Client: The target is an HPt domain-containing protein from an unclassified Bacteroidota organism, and the binder is a nanobody.

Target sequence: MSTQEPKPYNLKKLSGFLGDDPQQVVEMIGLFLETIPPELVLLKENAARGCFDEVATIAHRIKPSLDVFDLQQAMKVIRTLELFSKDGATQREVPALVEELTVTLQYALKIMADELRH

Starting design: QVQLQESGGGLVQPGGSLRLSCAASGLTAKDYLLSWYRQAPGKERELVATTNSTTSTTQYADSVKGRFTISRDNAKNTVSLQMNSLKPEDTAVYYCNLFTIRGAQYYDYWGQGTQVTVSS

Co-folded model of the target and the binder:
Amino acid sequence: MSTQEPKPYNLKKLSGFLGDDPQQVVEMIGLFLETIPPELVLLKENAARGCFDEVATIAHRIKPSLDVFDLQQAMKVIRTLELFSKDGATQREVPALVEELTVTLQYALKIMADELRH
Amino acid sequence: QVQLQESGGGLVQPGGSLRLSCAASGLTAKDYLLSWYRQAPGKERELVATTNSTTSTTQYADSVKGRFTISRDNAKNTVSLQMNSLKPEDTAVYYCNLFTIRGAQYYDYWGQGTQVTVSS
Repeated sequence: MSTQEPKPYNLKKLSGFLGDDPQQVVEMIGLFLETIPPELVLLKENAARGCFDEVATIAHRIKPSLDVFDLQQAMKVIRTLELFSKDGATQREVPALVEELTVTLQYALKIMADELRH
Repeated sequence: QVQLQESGGGLVQPGGSLRLSCAASGLTAKDYLLSWYRQAPGKERELVATTNSTTSTTQYADSVKGRFTISRDNAKNTVSLQMNSLKPEDTAVYYCNLFTIRGAQYYDYWGQGTQVTVSS
């Protein structure tokens, strides 16, 4: 197995919280795979409708999940998304940021799904 | 139902080139990832290259950067992998993969694979 490719996530923080229990880590990955796709659908829908208060709320709600998996690229995007959603001068950028977040998390979800299949 | 069909595999000498192609049919989602994976004998399947349907963002495994190029045709839902400067360690079955989020769930579709053999 080639392990030189960088992963978009890191499990060290989560493992520490879970007492280094591999089964609980697998369960948390599974929960992430179940919960993030609905949130992305909601982000896309609210951004398309111009409901920027709701975009900011959703972004704030999912940040802890991104943090626990140490998803550094997604964290950069979601912080910008939340900030821009709250400021009328930057709200026109929000749909593009939601697409960038979607692409970033789609890739993370794919790699995490691959991990569970091993 | 999504179906993926790979083509373009074969036998080639070190330093040679091959172009793989994957045709996707039955796709109704507009946001998806198209990827190439490979699996060498006795090893786990690994990601080689990925492209996105909406932003044209691409990512490559470090072992293939500068040698392989992924490309897609949005109108035909076709993805290709141009493989140059091939090495024996590139020998593997290459699989096309489509990943998408639809109806608040993720979906992961695989082709049957095409063999690439790099040998003198």

How does the nanobody sit?

Consultant: The structures and binding effects are all predictions and may be mistaken. Numbering is sequential along each chain, not an antibody scheme.

The binder lies across a helical face. Its L33, L47, Q59 and F99 cover the target's stretch from Q106 to K110, while its Y37 hydrogen-bonds to target K110 and D114. In CDR3, I101, A104 and Y106 rest on target P37, P38 and L33, respectively. Salt bridges join binder D31 to target K44 and binder D108 to target R117.

Client: As a first step, does binding survive N52→Y/T55→A/T100→S intact?

Consultant: No, it is predicted to weaken. The binder's N52 and T55, in CDR2, graze target V103, and its T100, in CDR3, grazes target Q106. The variant has no reliable pose, and those faint contacts don't explain why. The starting design remains the running best.

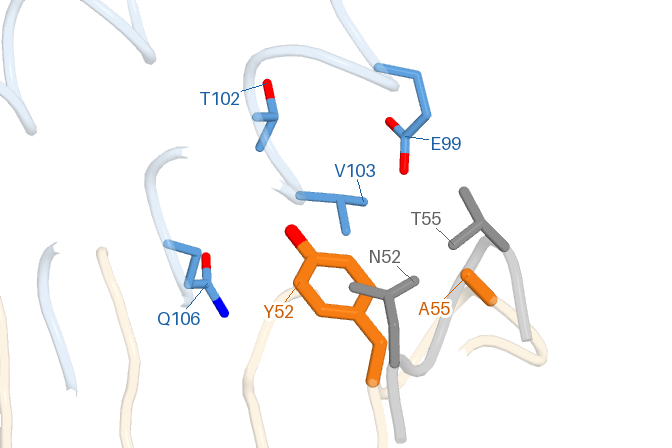
N52→Y/T55→A near target E99, T102, V103 and Q106, with old side chains gray, new ones orange and target residues blue. Each close-up shows one of several predicted models, with close polar atoms joined by dashes; the discussion ignores those that don't recur across predictions.

Client: How would binding shift with N52→Y alone?

Consultant: It would probably not shift. Tyrosine settles against target V103 where asparagine only brushes it, with no clear benefit, so N52 stays. The previous loss presumably involves the other two substitutions or the combination.

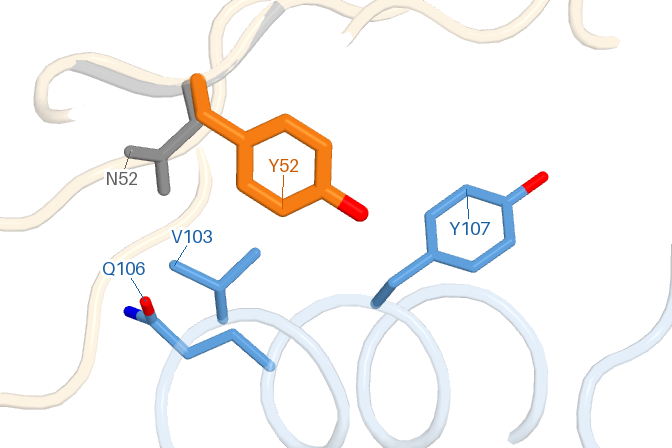
N52→Y beside target V103, Q106 and Y107.

Client: What happens to binding if I introduce Q59→W?

Consultant: Predicted binding decreases. This CDR2 glutamine lies against target Y107, and with tryptophan no dependable pose emerges. A large, rigid ring may fit poorly where a flexible side chain does, so Q59 stays.

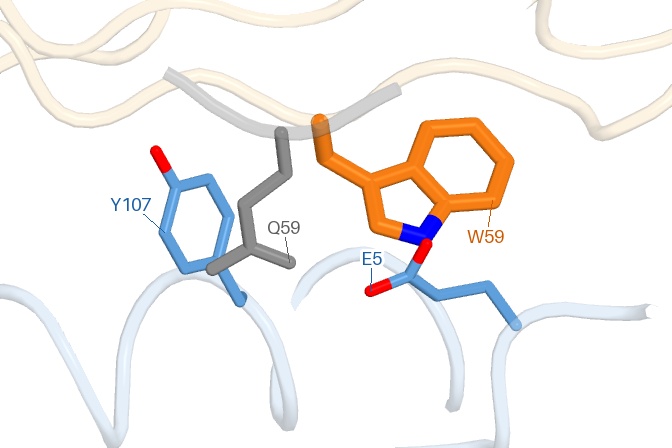
Q59→W with target E5 and Y107.

Client: L34→M/T54→G/T55→S: keep or toss?

Consultant: Keep; modelled binding improves, making this the running best. Binder position 34, in CDR1, has no lasting target contact either way. Both CDR2 threonines skim target V103, and their replacements make no steady contact. Smaller residues may let the loop relax, but the contacts don't explain the gain or single out a substitution.

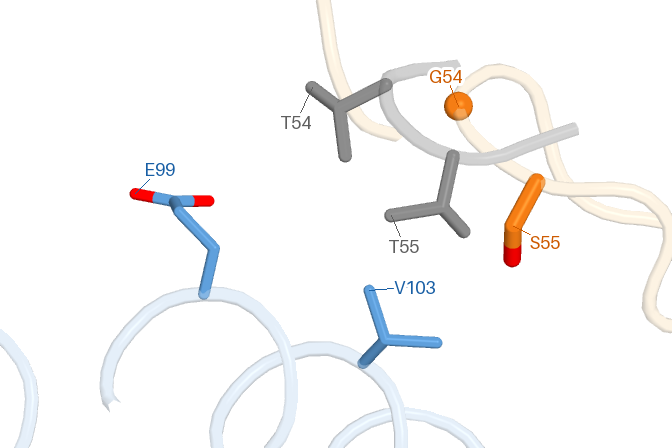
T54→G/T55→S near target E99 and V103.

Client: Suppose N52→L goes into that design. What would happen?

Consultant: Binding would probably weaken sharply, so N52 stays. Its light touch on target V103 gives way to no convincing pose at all. Size alone is an unlikely cause, since the larger tyrosine is tolerated in the starting design. Perhaps this loop position needs a polar group.

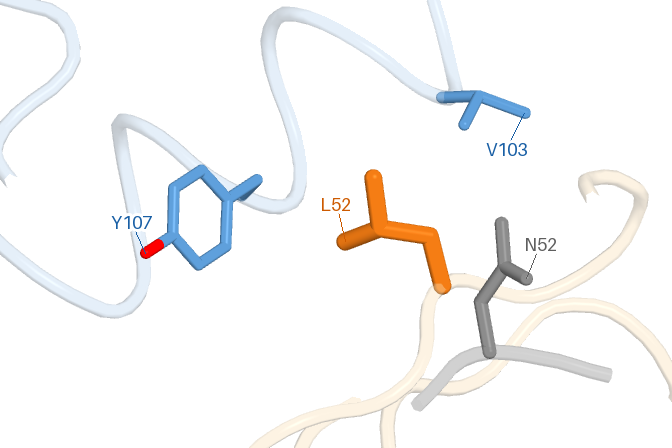
N52→L beside target V103 and Y107.

Client: Might K30→D/N52→S/A104→Y/Q105→R be expected to bind more poorly?

Consultant: No; it should bind better, and it becomes the running best. In CDR3, alanine 104 meets only target P38, whereas tyrosine also reaches V41, a plausible gain in nonpolar packing. Binder S52 and R105 still just brush target V103 and P37, respectively, and position 30 in CDR1 stays clear. Binder D31 also picks up target T102. With four substitutions together, none can claim the credit.

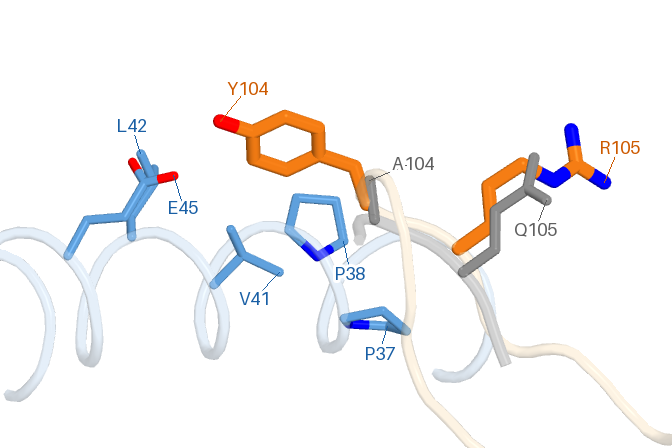
A104→Y/Q105→R near target P37, P38 and V41.

Client: Does binding hold up under F99→L?

Consultant: No, it is expected to fall steeply. This CDR3 phenylalanine nestles against target Q106, L109 and K110, and the leucine variant finds no credible pose. Leucine is also hydrophobic, so the ring's broad, flat shape probably matters. F99 stays.

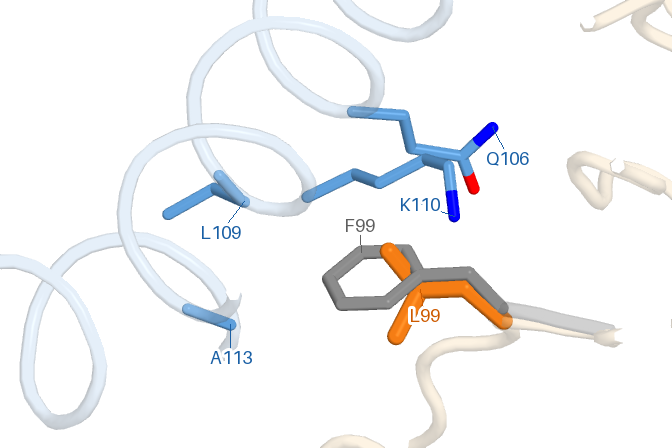
F99→L laid onto the earlier pose, with target Q106, L109, K110 and A113.

Client: How would binding respond to Y106→N?

Consultant: It would likely weaken greatly. The CDR3 tyrosine covers target L33 and A113; asparagine trades that for a hydrogen bond to the backbone of target L33. Binder D31 gains a backbone hydrogen bond to target Q106, and binder D108 a salt bridge with target K110. These polar links apparently cannot replace the ring's packing, so the tyrosine stays.

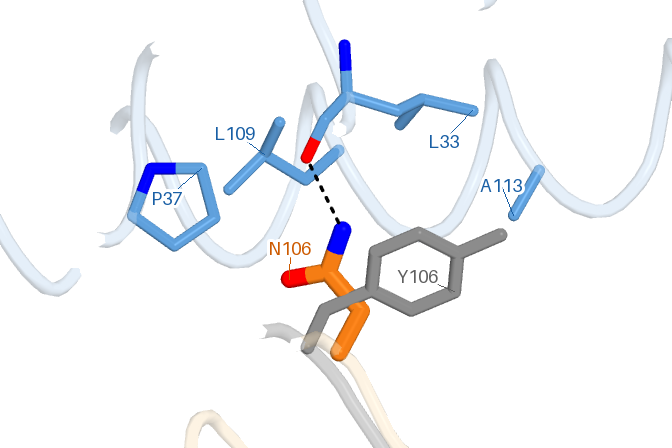
Y106→N with target L33, P37, L109 and A113.

Client: I'm planning L33→P/S35→G/Q59→L/Y104→H. What happens to binding?

Consultant: Computed binding drops heavily, with no trustworthy pose, so none is kept. In CDR1, binder L33 leans on target Q106, Y107 and K110, and binder S35 hydrogen-bonds to that lysine. The binder's Q59 and Y104 cover target Y107 and the P38/V41 patch. Proline and glycine could also distort the backbone, but the blame can't be divided.

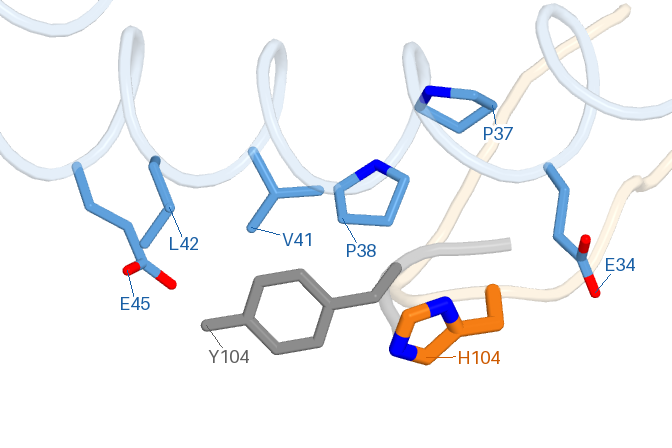
Y104→H near target P37, P38 and V41.

Client: D108→M: keep or toss, binding-wise?

Consultant: Toss; predicted binding is much worse. This CDR3 aspartate pairs with target R117, despite sitting near the like-charged D114. Methionine merely rests on target K110, and binder N97 loses its hydrogen bond to that lysine. The salt bridge seems to be worth more than relief from the repulsion.

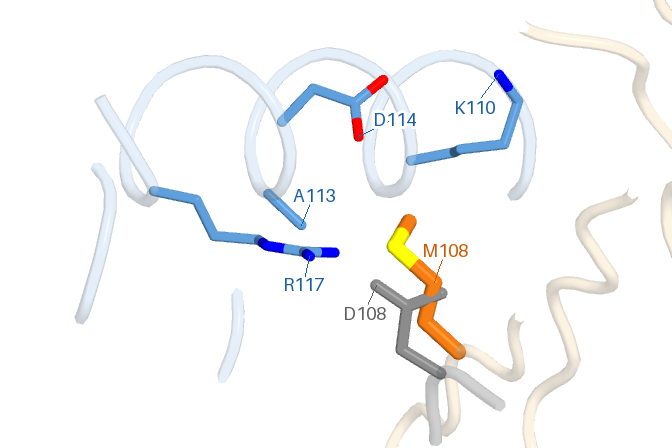
D108→M among target K110, D114 and R117.

Client: Suppose D31→P/S52→N/Y104→L were introduced. What then?

Consultant: Binding would probably be far weaker, so the running best stands. Proline in CDR1 gives up the salt bridge to target K44 and the contact with T102. Leucine holds target P38 but loses V41, while binder position 52 still grazes target V103. Lost packing or a constrained loop could each contribute.

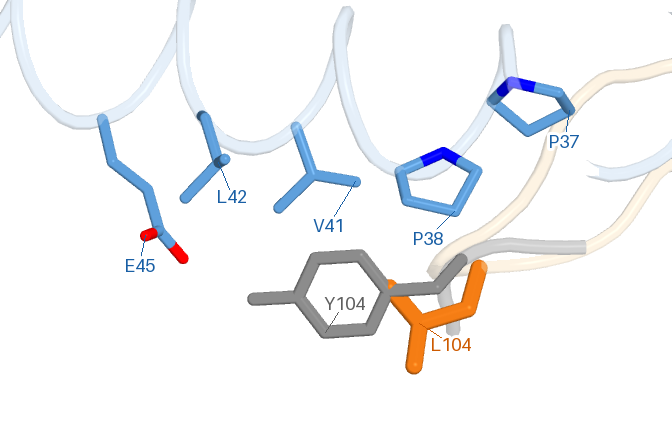
Y104→L near target P37, P38 and V41.

Client: Would you expect A29→V to bind more poorly?

Consultant: No; it is predicted to bind better and becomes the running best. Neither side chain at this CDR1 position holds any target contact, so the effect looks indirect, perhaps through loop shape. Binder T100 gains a hydrogen bond to target Q106, and binder Y106 adds packing on target P37 and a hydrogen bond to the backbone of target L33. Binder D31 leaves target K44, T102 and the like-charged E99, so its salt bridge appears dispensable.

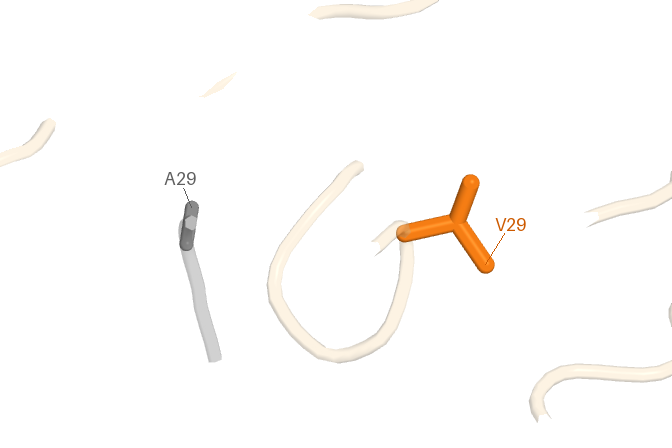
A29→V, with the old binder laid onto the new pose and no target residue close enough to draw.

Client: Does binding survive S53→M/N97→A/I101→S/Y104→L intact?

Consultant: No, a severe loss is predicted, with no settled pose. In CDR2, S53 hydrogen-bonds to target Q106, which methionine is ill suited to do. In CDR3, N97 grazes target K110, I101 contacts target P37, Q106 and L109, and Y104 covers target P38 and V41. Polar and nonpolar contacts are disturbed together, leaving the cause open. None carries forward.

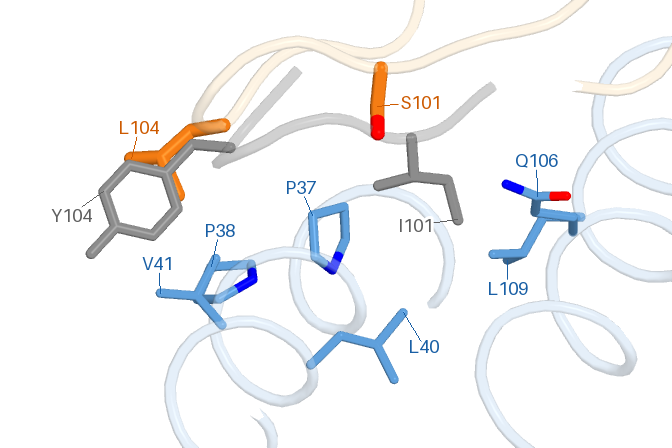
I101→S/Y104→L laid onto the earlier pose, with target P37, P38, V41, Q106 and L109.

Client: How would binding shift with T50→M/Q59→F/Y106→V?

Consultant: It would likely weaken a great deal, again without a reliable pose. The binder's T50 and Q59, in CDR2, both touch target Y107, where larger residues may crowd. Valine lacks the reach and hydroxyl of binder Y106, which spans target L33, P37 and L109. Either explanation fits, and the set is dropped.

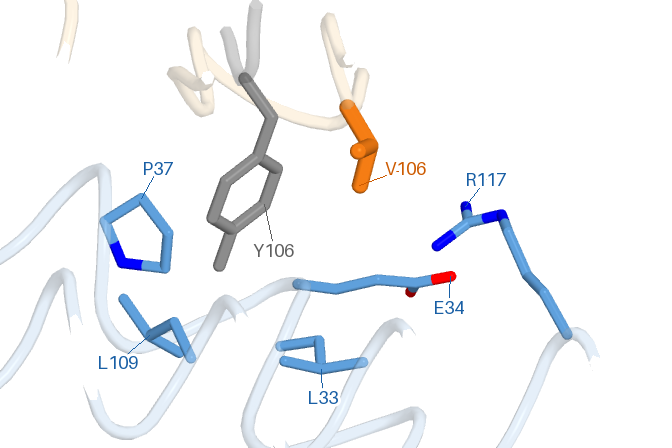
Y106→V with target L33, P37 and L109.

Client: What happens if I introduce G54→I/F99→I/I101→F/Y106→R?

Consultant: Modelled binding decreases drastically, and the binder adopts a different pose. Position 54 moves from grazing target V103 to lying on K76, R79 and L83. The three CDR3 residues abandon the target surface around P37 and L109: F101 meets target L83 and K86, I99 brushes target D87, and R106 forms a salt bridge with it. Losing both original rings may unseat the loop. The running best is unchanged.

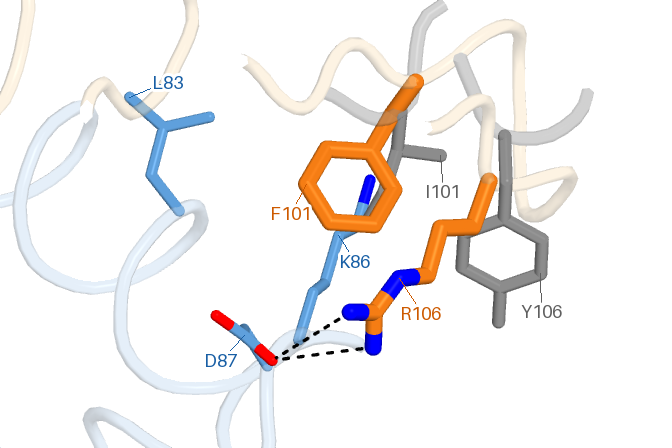
I101→F/Y106→R, with the old binder laid onto the new pose, near target L83, K86 and D87.

Client: I101→V: keep or toss?

Consultant: Either; predicted binding is about the same, so I101 stays. The shorter valine keeps target P37 but lets go of Q106 and L109, while binder L33 gains contact with target Q106. A smaller branched hydrophobe seems sufficient here.

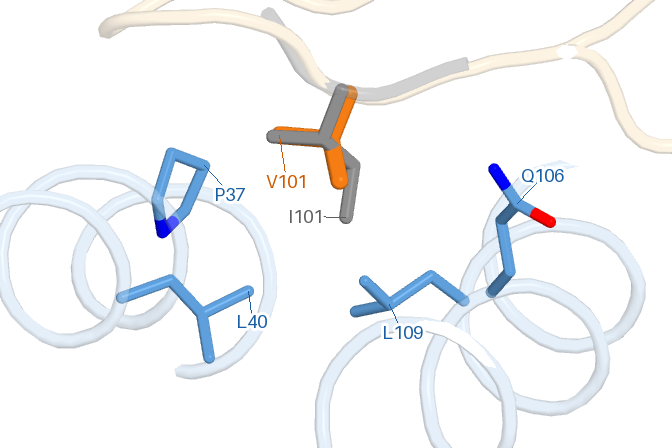
I101→V with target P37, L40, Q106 and L109.

Client: Suppose F99→Y were introduced. What would binding do?

Consultant: It would probably weaken, though less than with leucine, so F99 stays. Tyrosine retains target Q106, L109 and K110, while binder L33 gains contact with target Q106 and binder I101 loses it. The ring still fits, but its hydroxyl may be awkward in this packed spot.

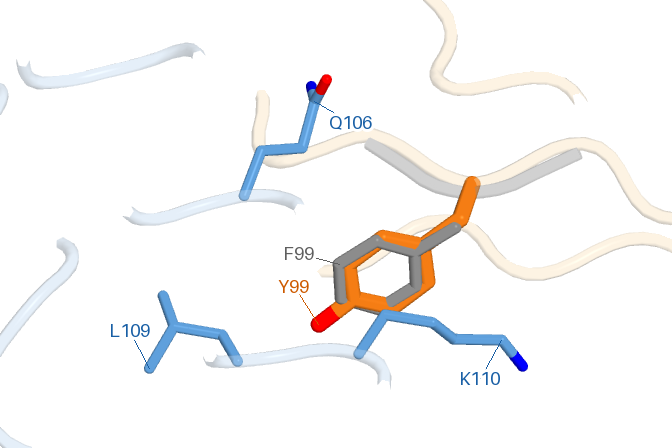
F99→Y against target Q106, L109 and K110.

Client: Which design is best overall?

Consultant: The one carrying A29→V/K30→D/L34→M/N52→S/T54→G/T55→S/A104→Y/Q105→R. It is predicted to bind far better than the start, with moderate confidence in the interface.

Final design: QVQLQESGGGLVQPGGSLRLSCAASGLTVDDYLMSWYRQAPGKERELVATTSSGSSTTQYADSVKGRFTISRDNAKNTVSLQMNSLKPEDTAVYYCNLFTIRGYRYYDYWGQGTQVTVSS

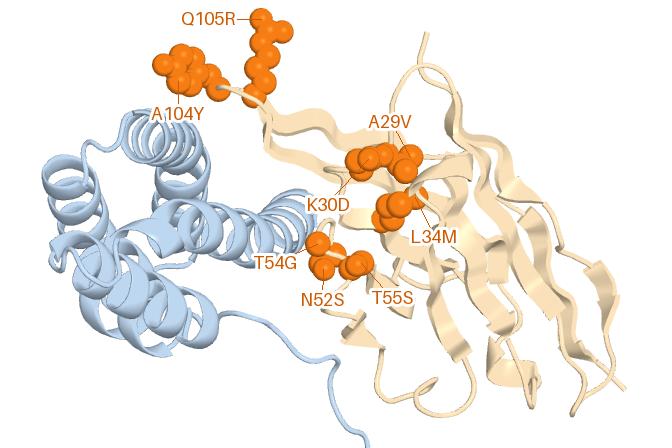
The whole final complex, target pale blue and binder pale orange, with side chains that differ from the start as orange spheres.

Client: What does this target want from a binder?

Consultant: The predictions favor CDR3 rings on its helices: phenylalanine at binder 99 against target Q106, L109 and K110, and tyrosine at binder 106 across target L33, P37 and L109. They also favor aspartate at binder 108, paired with target K110 and R117, and isoleucine or valine at binder 101 over target P37.

With less direct evidence, they support the binder's Y104 on target P38 and V41, its S53 and T100 hydrogen-bonding to target Q106, and its L33, T50 and Q59 around target Y107. Valine at binder 29 appears to help without touching the target.

They argue against leucine at binder 52, tryptophan at 59, leucine or tyrosine at 99, asparagine at 106, and trading the charge at 108 for methionine.